Exploring a minibinder for a PTS EIIB domain

A methionine on a loop marks the binding site of this target, a PTS EIIB type-3 domain-containing protein from Lachnospiraceae. The binder is a helical miniprotein of 94 residues. All structures here are computed, and each change in binding reflects a model's assessment of the predicted interface, not a measurement.

Target sequence: MKRIVLICMSGLSTNLLVNKMKRTAKERGIEAEICAMSELAFTRYEKPTDVLLLGPQVSFRLEEMKQKLCPAGVRVALIEPENFARMDAEAVLQQAMEA

Starting binder: SRLSRAKKRELRRLLRENPEGFEILEEILAEFEEEDEEFDEEELDVSDEALFNELARYFRHPEFLELMRMMIRLNPEYRRLMKRNVRIMRRVLN

This is the structural model for those sequences.
């Protein structure tokens, strides 16, 4: 089970993407927990996180989050803006599942 | 519009303070005026307040307007929701 958290500006675009990612993971038999939250909510989130994906709107946080979380074993990546814009759930899941 | 009176006031303020954002949104959407306007509104189960909050988010952060432009151009569902958003805004401005 891979635990994937998206940090985006919460809202309509994020909800659409997350819902598509959940459907795609189910269809492909990928065992993943996928949720989105604000950065503030993430500071209080106590579940282990395997992958933190940053939306394009928070790209300026990427290096700080890597430095903070990579020592704890969290892979931090930026969702490519075109993949976010298309809501390309397969591409975003591939970014999250990258070996 | 199902927006509260307070939200309508906030929307008017946002539009007044960010006229460039609304103009850009209308320009992008004008490229798609010839699209089939008939869609099943039940497939777009999104409240007027959620549409307002999405718009306000981008108007408060103009550096994200290029991302909004990309979403409108690349995602027909998002584009339809933003067309609905413009209709709501026009009603509030009248």
């Amino acid at each position: 089970m891979k635990r994937i958290v998206l940090i985006c500006m919460s809202g309509l675009s994020t909800n659409l993407l997350v819902n598509k990612m959940k459907r795609t993971a189910k269809e492909r038999g990928i065992e993943a927990e996928i949720c989105a939250m604000s950065e503030l909510a993430f500071t209080r989130y106590e579940k282990p996180t395997d992958v933190l994906l940053l939306g394009p709107q928070v790209s300026f946080r990427l290096e700080e989050m890597k430095q903070k979380l990579c020592p704890a074993g969290v892979r931090v990546a930026l969702i490519e803006p075109e993949n976010f814009a298309r809501m390309d759930a397969e591409a975003v899941l591939q970014q999250a599942m990258e070996a | 519009s199902r927006l509260s009176r307070a939200k309508k006031r906030e929307l008017r303020r946002l539009l007044r303070e960010n006229p460039e954002g609304f103009e850009i949104l209308e320009e992008i959407l004008a490229e798609f005026e010839e699209e089939d306007e008939e869609f099943d509104e039940e497939e777009l189960d999104v409240s007027d307040e959620a549409l307002f909050n999405e718009l306000a988010r981008y108007f408060r952060h103009p550096e994200f307007l290029e991302l909004m432009r990309m979403m409108i151009r690349l995602n027909p569902e998002y584009r339809r929701l933003m067309k609905r958003n413009v209709r709501i805004m026009r009603r509030v401005l009248n």

Each variant applies its edits to the binder in the best design so far. What happens with F64D, which replaces a helix 5 ring lying against the target's loop methionine, M9, and Q57? Predicted binding is much weaker. The model cannot place the binder reliably, perhaps because a charged group is costly to shield from water beside a methionine.

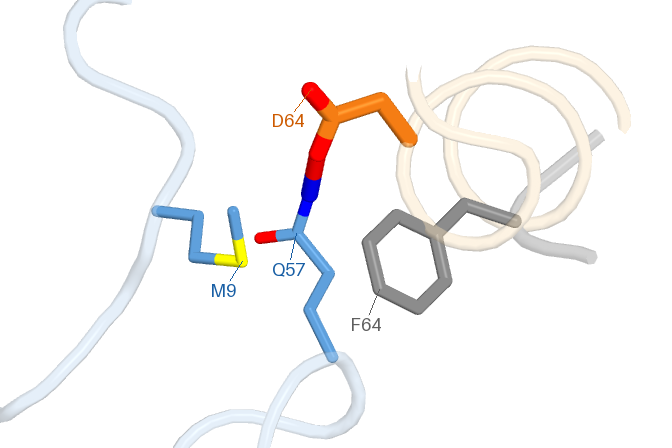
Binder edit F64D is shown with the old side chain in gray, the new one in orange and target residues M9 and Q57 in blue. Only one of the repeated predictions is pictured each time, with dashes for its possible hydrogen bonds; the discussion ignores those that don't recur across predictions.

How does F64V fare, exchanging the same ring beside target M9 and Q57 for a small, branched hydrophobic group? It is predicted to destabilize the complex greatly. No dependable arrangement emerges to explain why, but hydrophobic character alone is apparently not enough here.

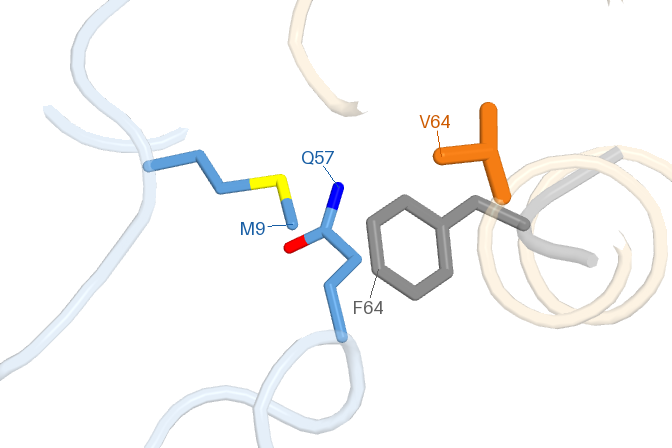
F64V is shown beside target M9 and Q57.

In helix 4, binder E54 rests against target L12 and hydrogen bonds to its backbone and to target S13. What does E54L do? Predicted binding is sharply reduced, and the binder's placement becomes uncertain. A leucine side chain cannot form those hydrogen bonds, which probably help anchor the helix.

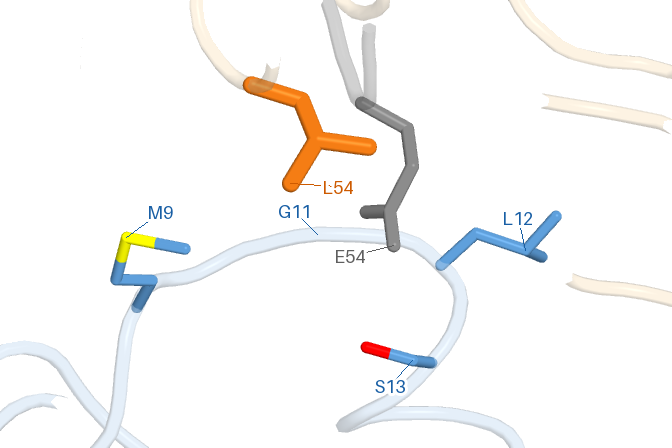
E54L is shown with target M9, G11, L12 and S13.

What if F64D, beside target M9 and Q57, is paired with N75V, at a loop residue that grazes target A85, R86 and M87? The pair is predicted to diminish binding greatly and gives no trustworthy pose. F64D behaves this way alone, so the valine offers no evident rescue.

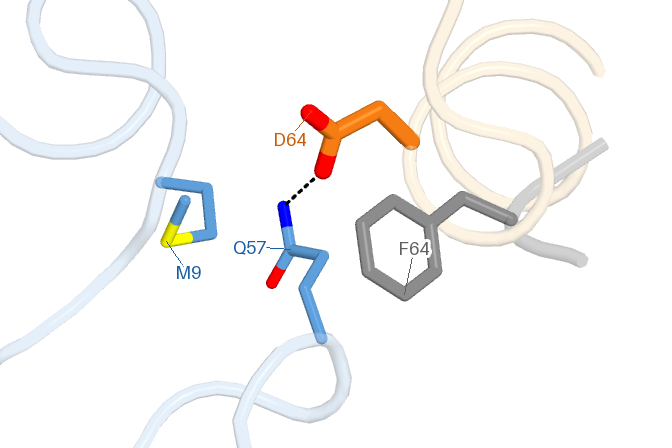
F64D, one edit of this pair, is shown near target M9 and Q57.

Binder L81, in helix 6, leans on target L12. Does shortening it with L81V matter? Predicted binding is weaker, and the model is unsure where the binder sits. Valine may reach L12 less well, or suit the helix less than leucine does.

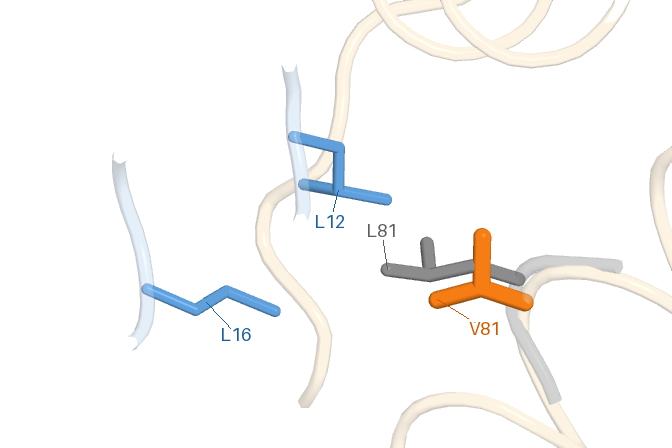
L81V is shown with target L12 and L16.

What about F64T, which swaps the ring touching target M9 and Q57 for a small polar side chain? Predicted binding is essentially unchanged, and the starting design stays. T64 touches Q57 but not M9, and binder E54 loses its hydrogen bond to target S13. The ring thus appears dispensable, though the contacts do not explain why threonine fares so differently from the similarly shaped valine.

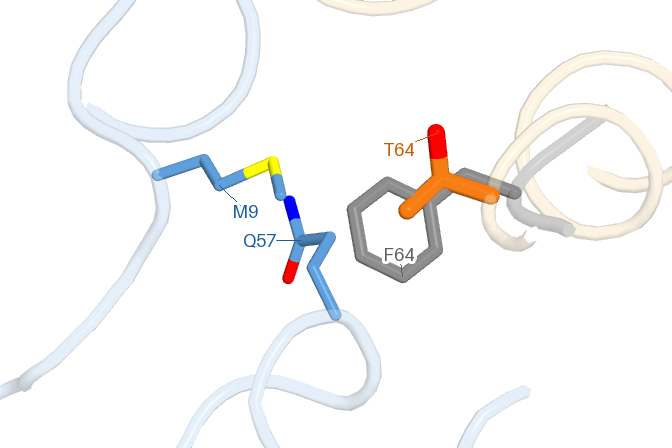
F64T is shown beside target M9 and Q57.

Binder R57, in helix 4, touches target M9 and hydrogen bonds to the backbone of target S10. What follows from R57E together with F64Y, which adds a hydroxyl to the ring beside target M9 and Q57? Predicted binding is improved, and both edits are carried forward. E57 still meets M9 but loses the S10 bond, while Y64 keeps the ring's contacts and adds a hydrogen bond to the Q57 backbone. That bond may help, as may the charge reversal, but their effects cannot be separated.

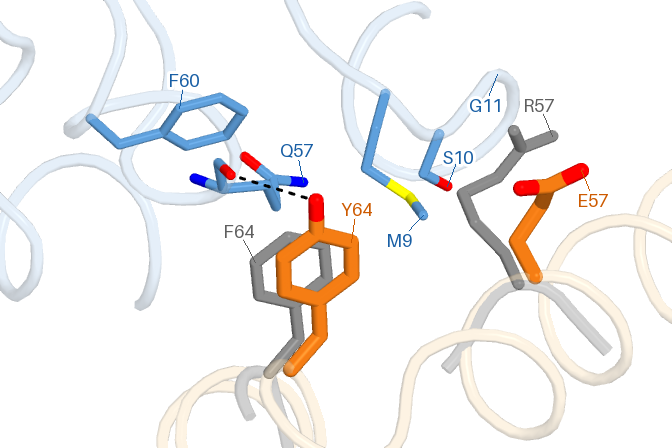
F64Y and R57E are shown with target M9, S10, G11, Q57 and F60.

In helix 5, binder L67 sits against target P56, Q57 and F84, and binder M71 against target S13, F84 and A85. How do L67I and M71S fare together? They are predicted to destabilize the complex. I67 keeps the same partners, but S71 reaches only A85, and binder Y64 loses its backbone bond to Q57. Lost methionine packing is a plausible cause, although isoleucine's different branching could contribute.

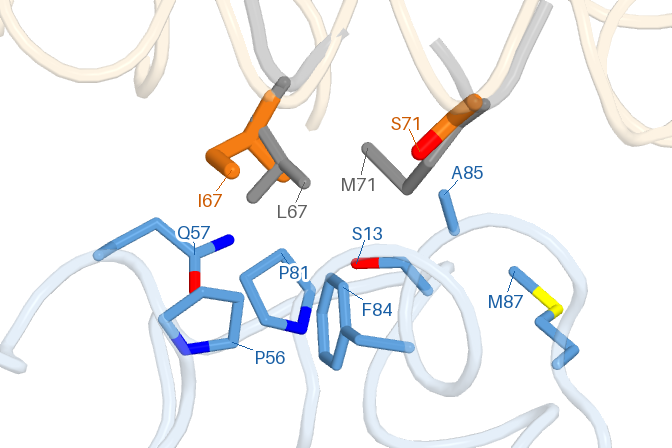
L67I and M71S are shown among target S13, P56, Q57, P81, F84, A85 and M87.

Neither binder L55, in helix 4, nor N85, in helix 6, holds a steady contact with the target. What comes of L55V with N85M? The pair is predicted to boost binding and joins the best design so far. Neither new residue engages the target consistently, yet binder E54 now presses against target S13, and binder Y58 gains a hydrogen bond to target Q57. The edits may act indirectly, by adjusting how the binder's helices settle.

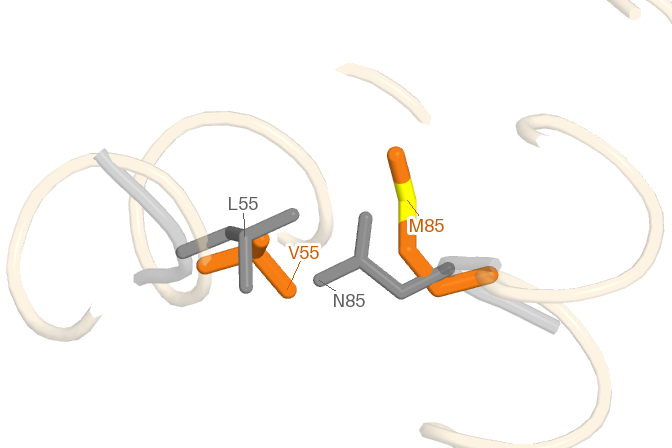
L55V and N85M are shown, with no target residue close enough to draw.

Binder E42, in helix 3, hydrogen bonds to target N19 and forms a salt bridge with target R23, while binder L51, in helix 4, brushes target L12. What do E42D and L51F bring? Predicted binding is reduced. F51 rests on L12 and binder N75 bonds to the backbone of target A85, but D42 has no lasting partner. Binder Y58 also loses target M9 and Q57, and binder L74 loses A85. Aspartate may be too short to reach R23, or the new ring may shift the interface.

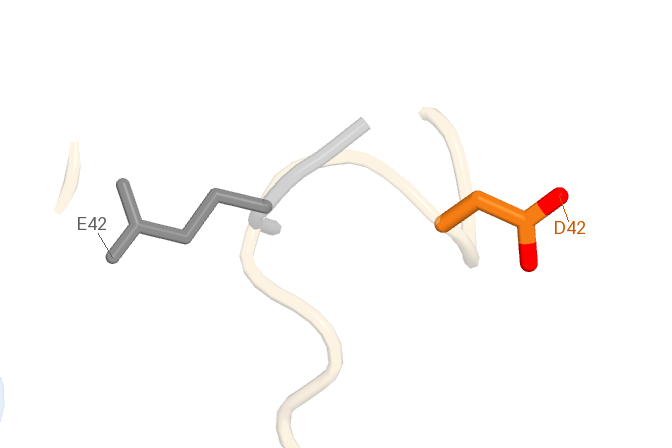
E42D is shown with the old binder laid onto the new pose and no target residue near enough to draw.

Binder Y58 touches target M9 and hydrogen bonds to target S13 and Q57, while binder M71 meets target S13, F84 and A85. How does the complex respond to Y58Q with M71Y? Predicted binding is far weaker, with no reliable placement. Glutamine may not replace tyrosine's combination of ring and hydroxyl, and a rigid ring may crowd the space that flexible methionine fills. Either edit could be responsible.

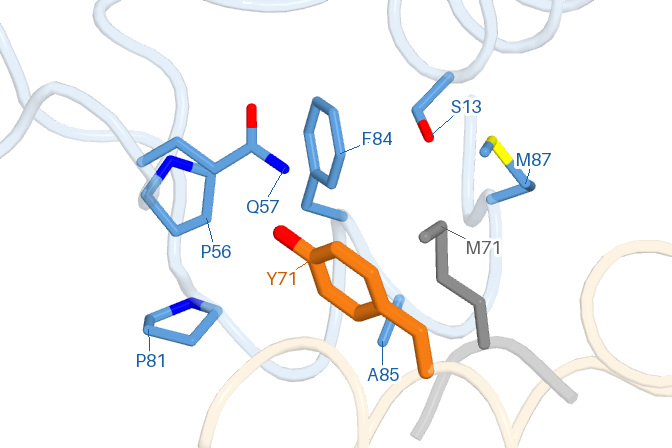
M71Y is shown among target S13, P56, Q57, P81, F84, A85 and M87.

Binder E54 now lies against target L12 and S13, bonding to both backbones and the serine side chain, while binder M82, in helix 6, only skims L12. What happens with E54G and M82L? They are predicted to destabilize the complex severely, leaving the pose unresolved. As with E54L, losing the carboxylate is a likely cause, though glycine may also loosen the helix and M82L may play a part.

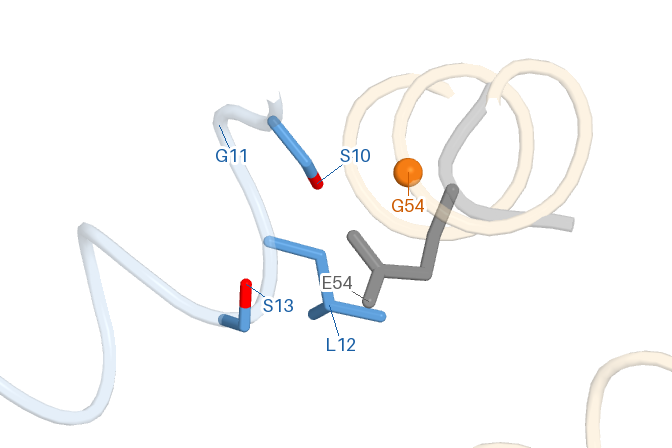
E54G is shown with target S10, G11, L12 and S13.

What about E41D and M85L, conservative edits in helices 3 and 6 at residues with no persistent target contact? They are predicted to diminish binding. The new residues also lack steady target partners, and binder Y78 loses its contact with target S13. A shift within the binder is possible, but the contacts leave the cause unclear.

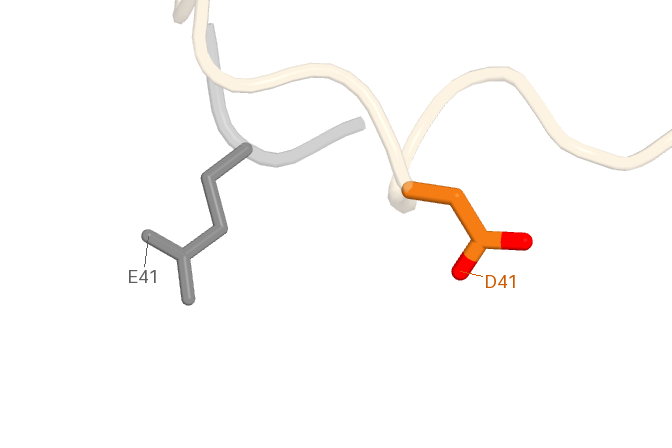
E41D is shown with the old binder laid onto the new pose and no target residue within drawing range.

Binder Y64 lies against target M9 and Q57 and bonds to the Q57 backbone. What does trimming it with Y64A do? Predicted binding is stronger, and the edit is kept. A64 touches both residues without the hydrogen bond, while binder L74, Y78 and L81 lose contact with target A85, S13 and L12, respectively. These losses do not explain the gain. Alanine favors helices and may let helix 5 settle more comfortably against the target.

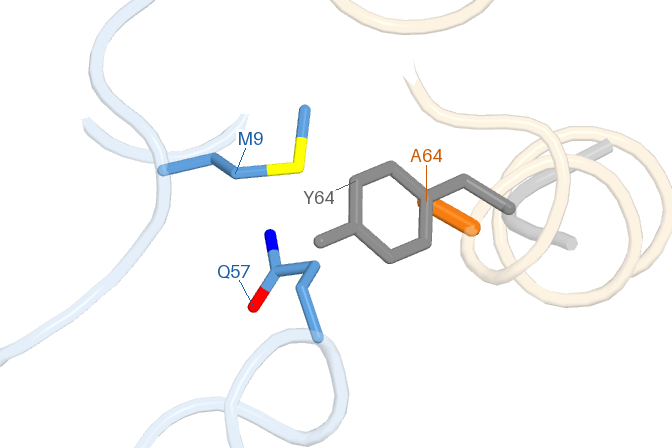
Y64A is shown beside target M9 and Q57.

Binder A30, in helix 2, has no regular target partner, and binder E77, in helix 6, just grazes target L16. What is the effect of A30G with E77L? Predicted binding is about the same, and the edits are not kept. Neither new residue contacts the target steadily, which may be why the pair is tolerated.

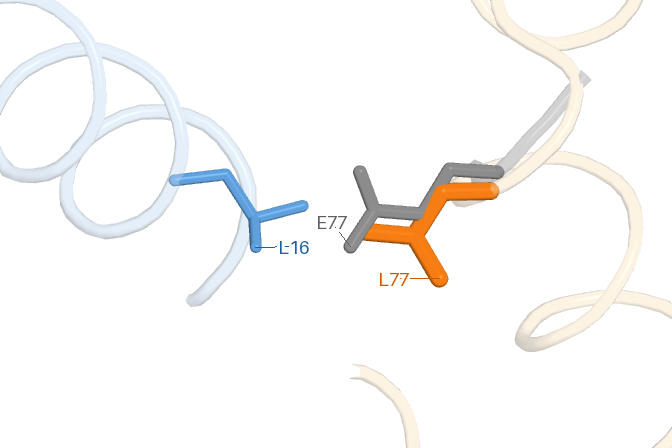
E77L is shown with target L16.

How do E26M, in helix 2, and E38D, in a loop, fare when neither glutamate has a stable target contact? Predicted binding is greatly reduced, and no convincing pose remains. Direct contacts offer no explanation, so an effect on the binder's fold is one possibility.

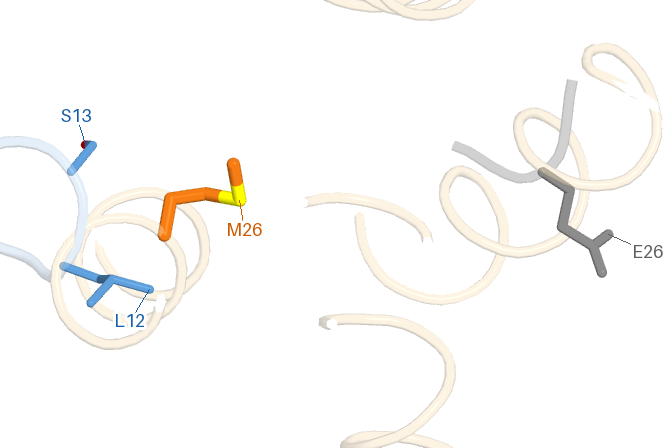
E26M is shown with target L12 and S13, the variant laid onto the earlier design's pose.

And if E26M is paired with F22Y, at another helix 2 residue without a lasting target contact? This variant is predicted to diminish binding sharply, and its placement is uncertain. The shared E26M is a natural suspect, but no variant tests it alone.

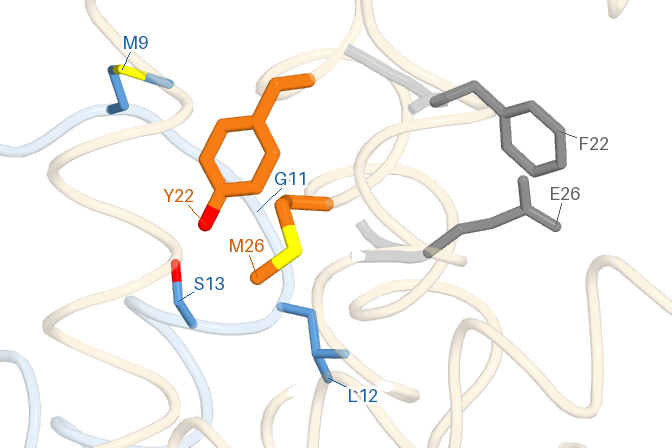
F22Y and E26M are shown with target M9, G11, L12 and S13, the variant laid onto the earlier design's pose.

The best design overall carries L55V, R57E, F64A and N85M relative to the start. Its predicted binding is much stronger, and its interface is modelled with confidence.

Final binder: SRLSRAKKRELRRLLRENPEGFEILEEILAEFEEEDEEFDEEELDVSDEALFNEVAEYFRHPEALELMRMMIRLNPEYRRLMKRMVRIMRRVLN

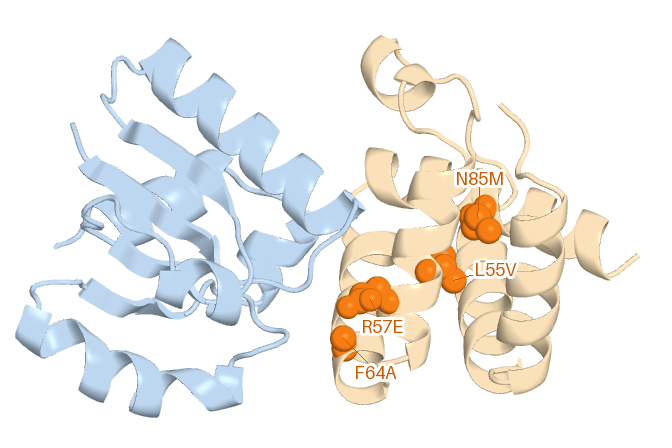
The final complex is shown with the target in pale blue, the binder in pale orange and the side chains that differ from the start as orange spheres.

The predictions favor a polar anchor surrounded by hydrophobic packing. On the binder, they favor glutamate at 54 to hydrogen bond with target L12 and S13, and retain tyrosine at 58 to link target M9, S13 and Q57. Binder E57, H61 and A64 also gather around M9. Alanine fares best at 64, whereas aspartate and valine there greatly weaken predicted binding in the starting design.

Hydrophobic binder residues L67, M70, M71 and L74 cover target P56, Q57 and the helix from P81 to R86. Binder E42 adds a salt bridge to target R23, and binder N75 bonds to the R86 backbone. The predictions argue against removing the carboxylate at 54 or shortening binder L81 and, less certainly because the edits come in pairs, against shortening binder E42 or replacing Y58 or M71. Positions without steady target contact deserve care too: the predictions favor keeping binder V55 with M85 and avoiding the pairs that contain E26M.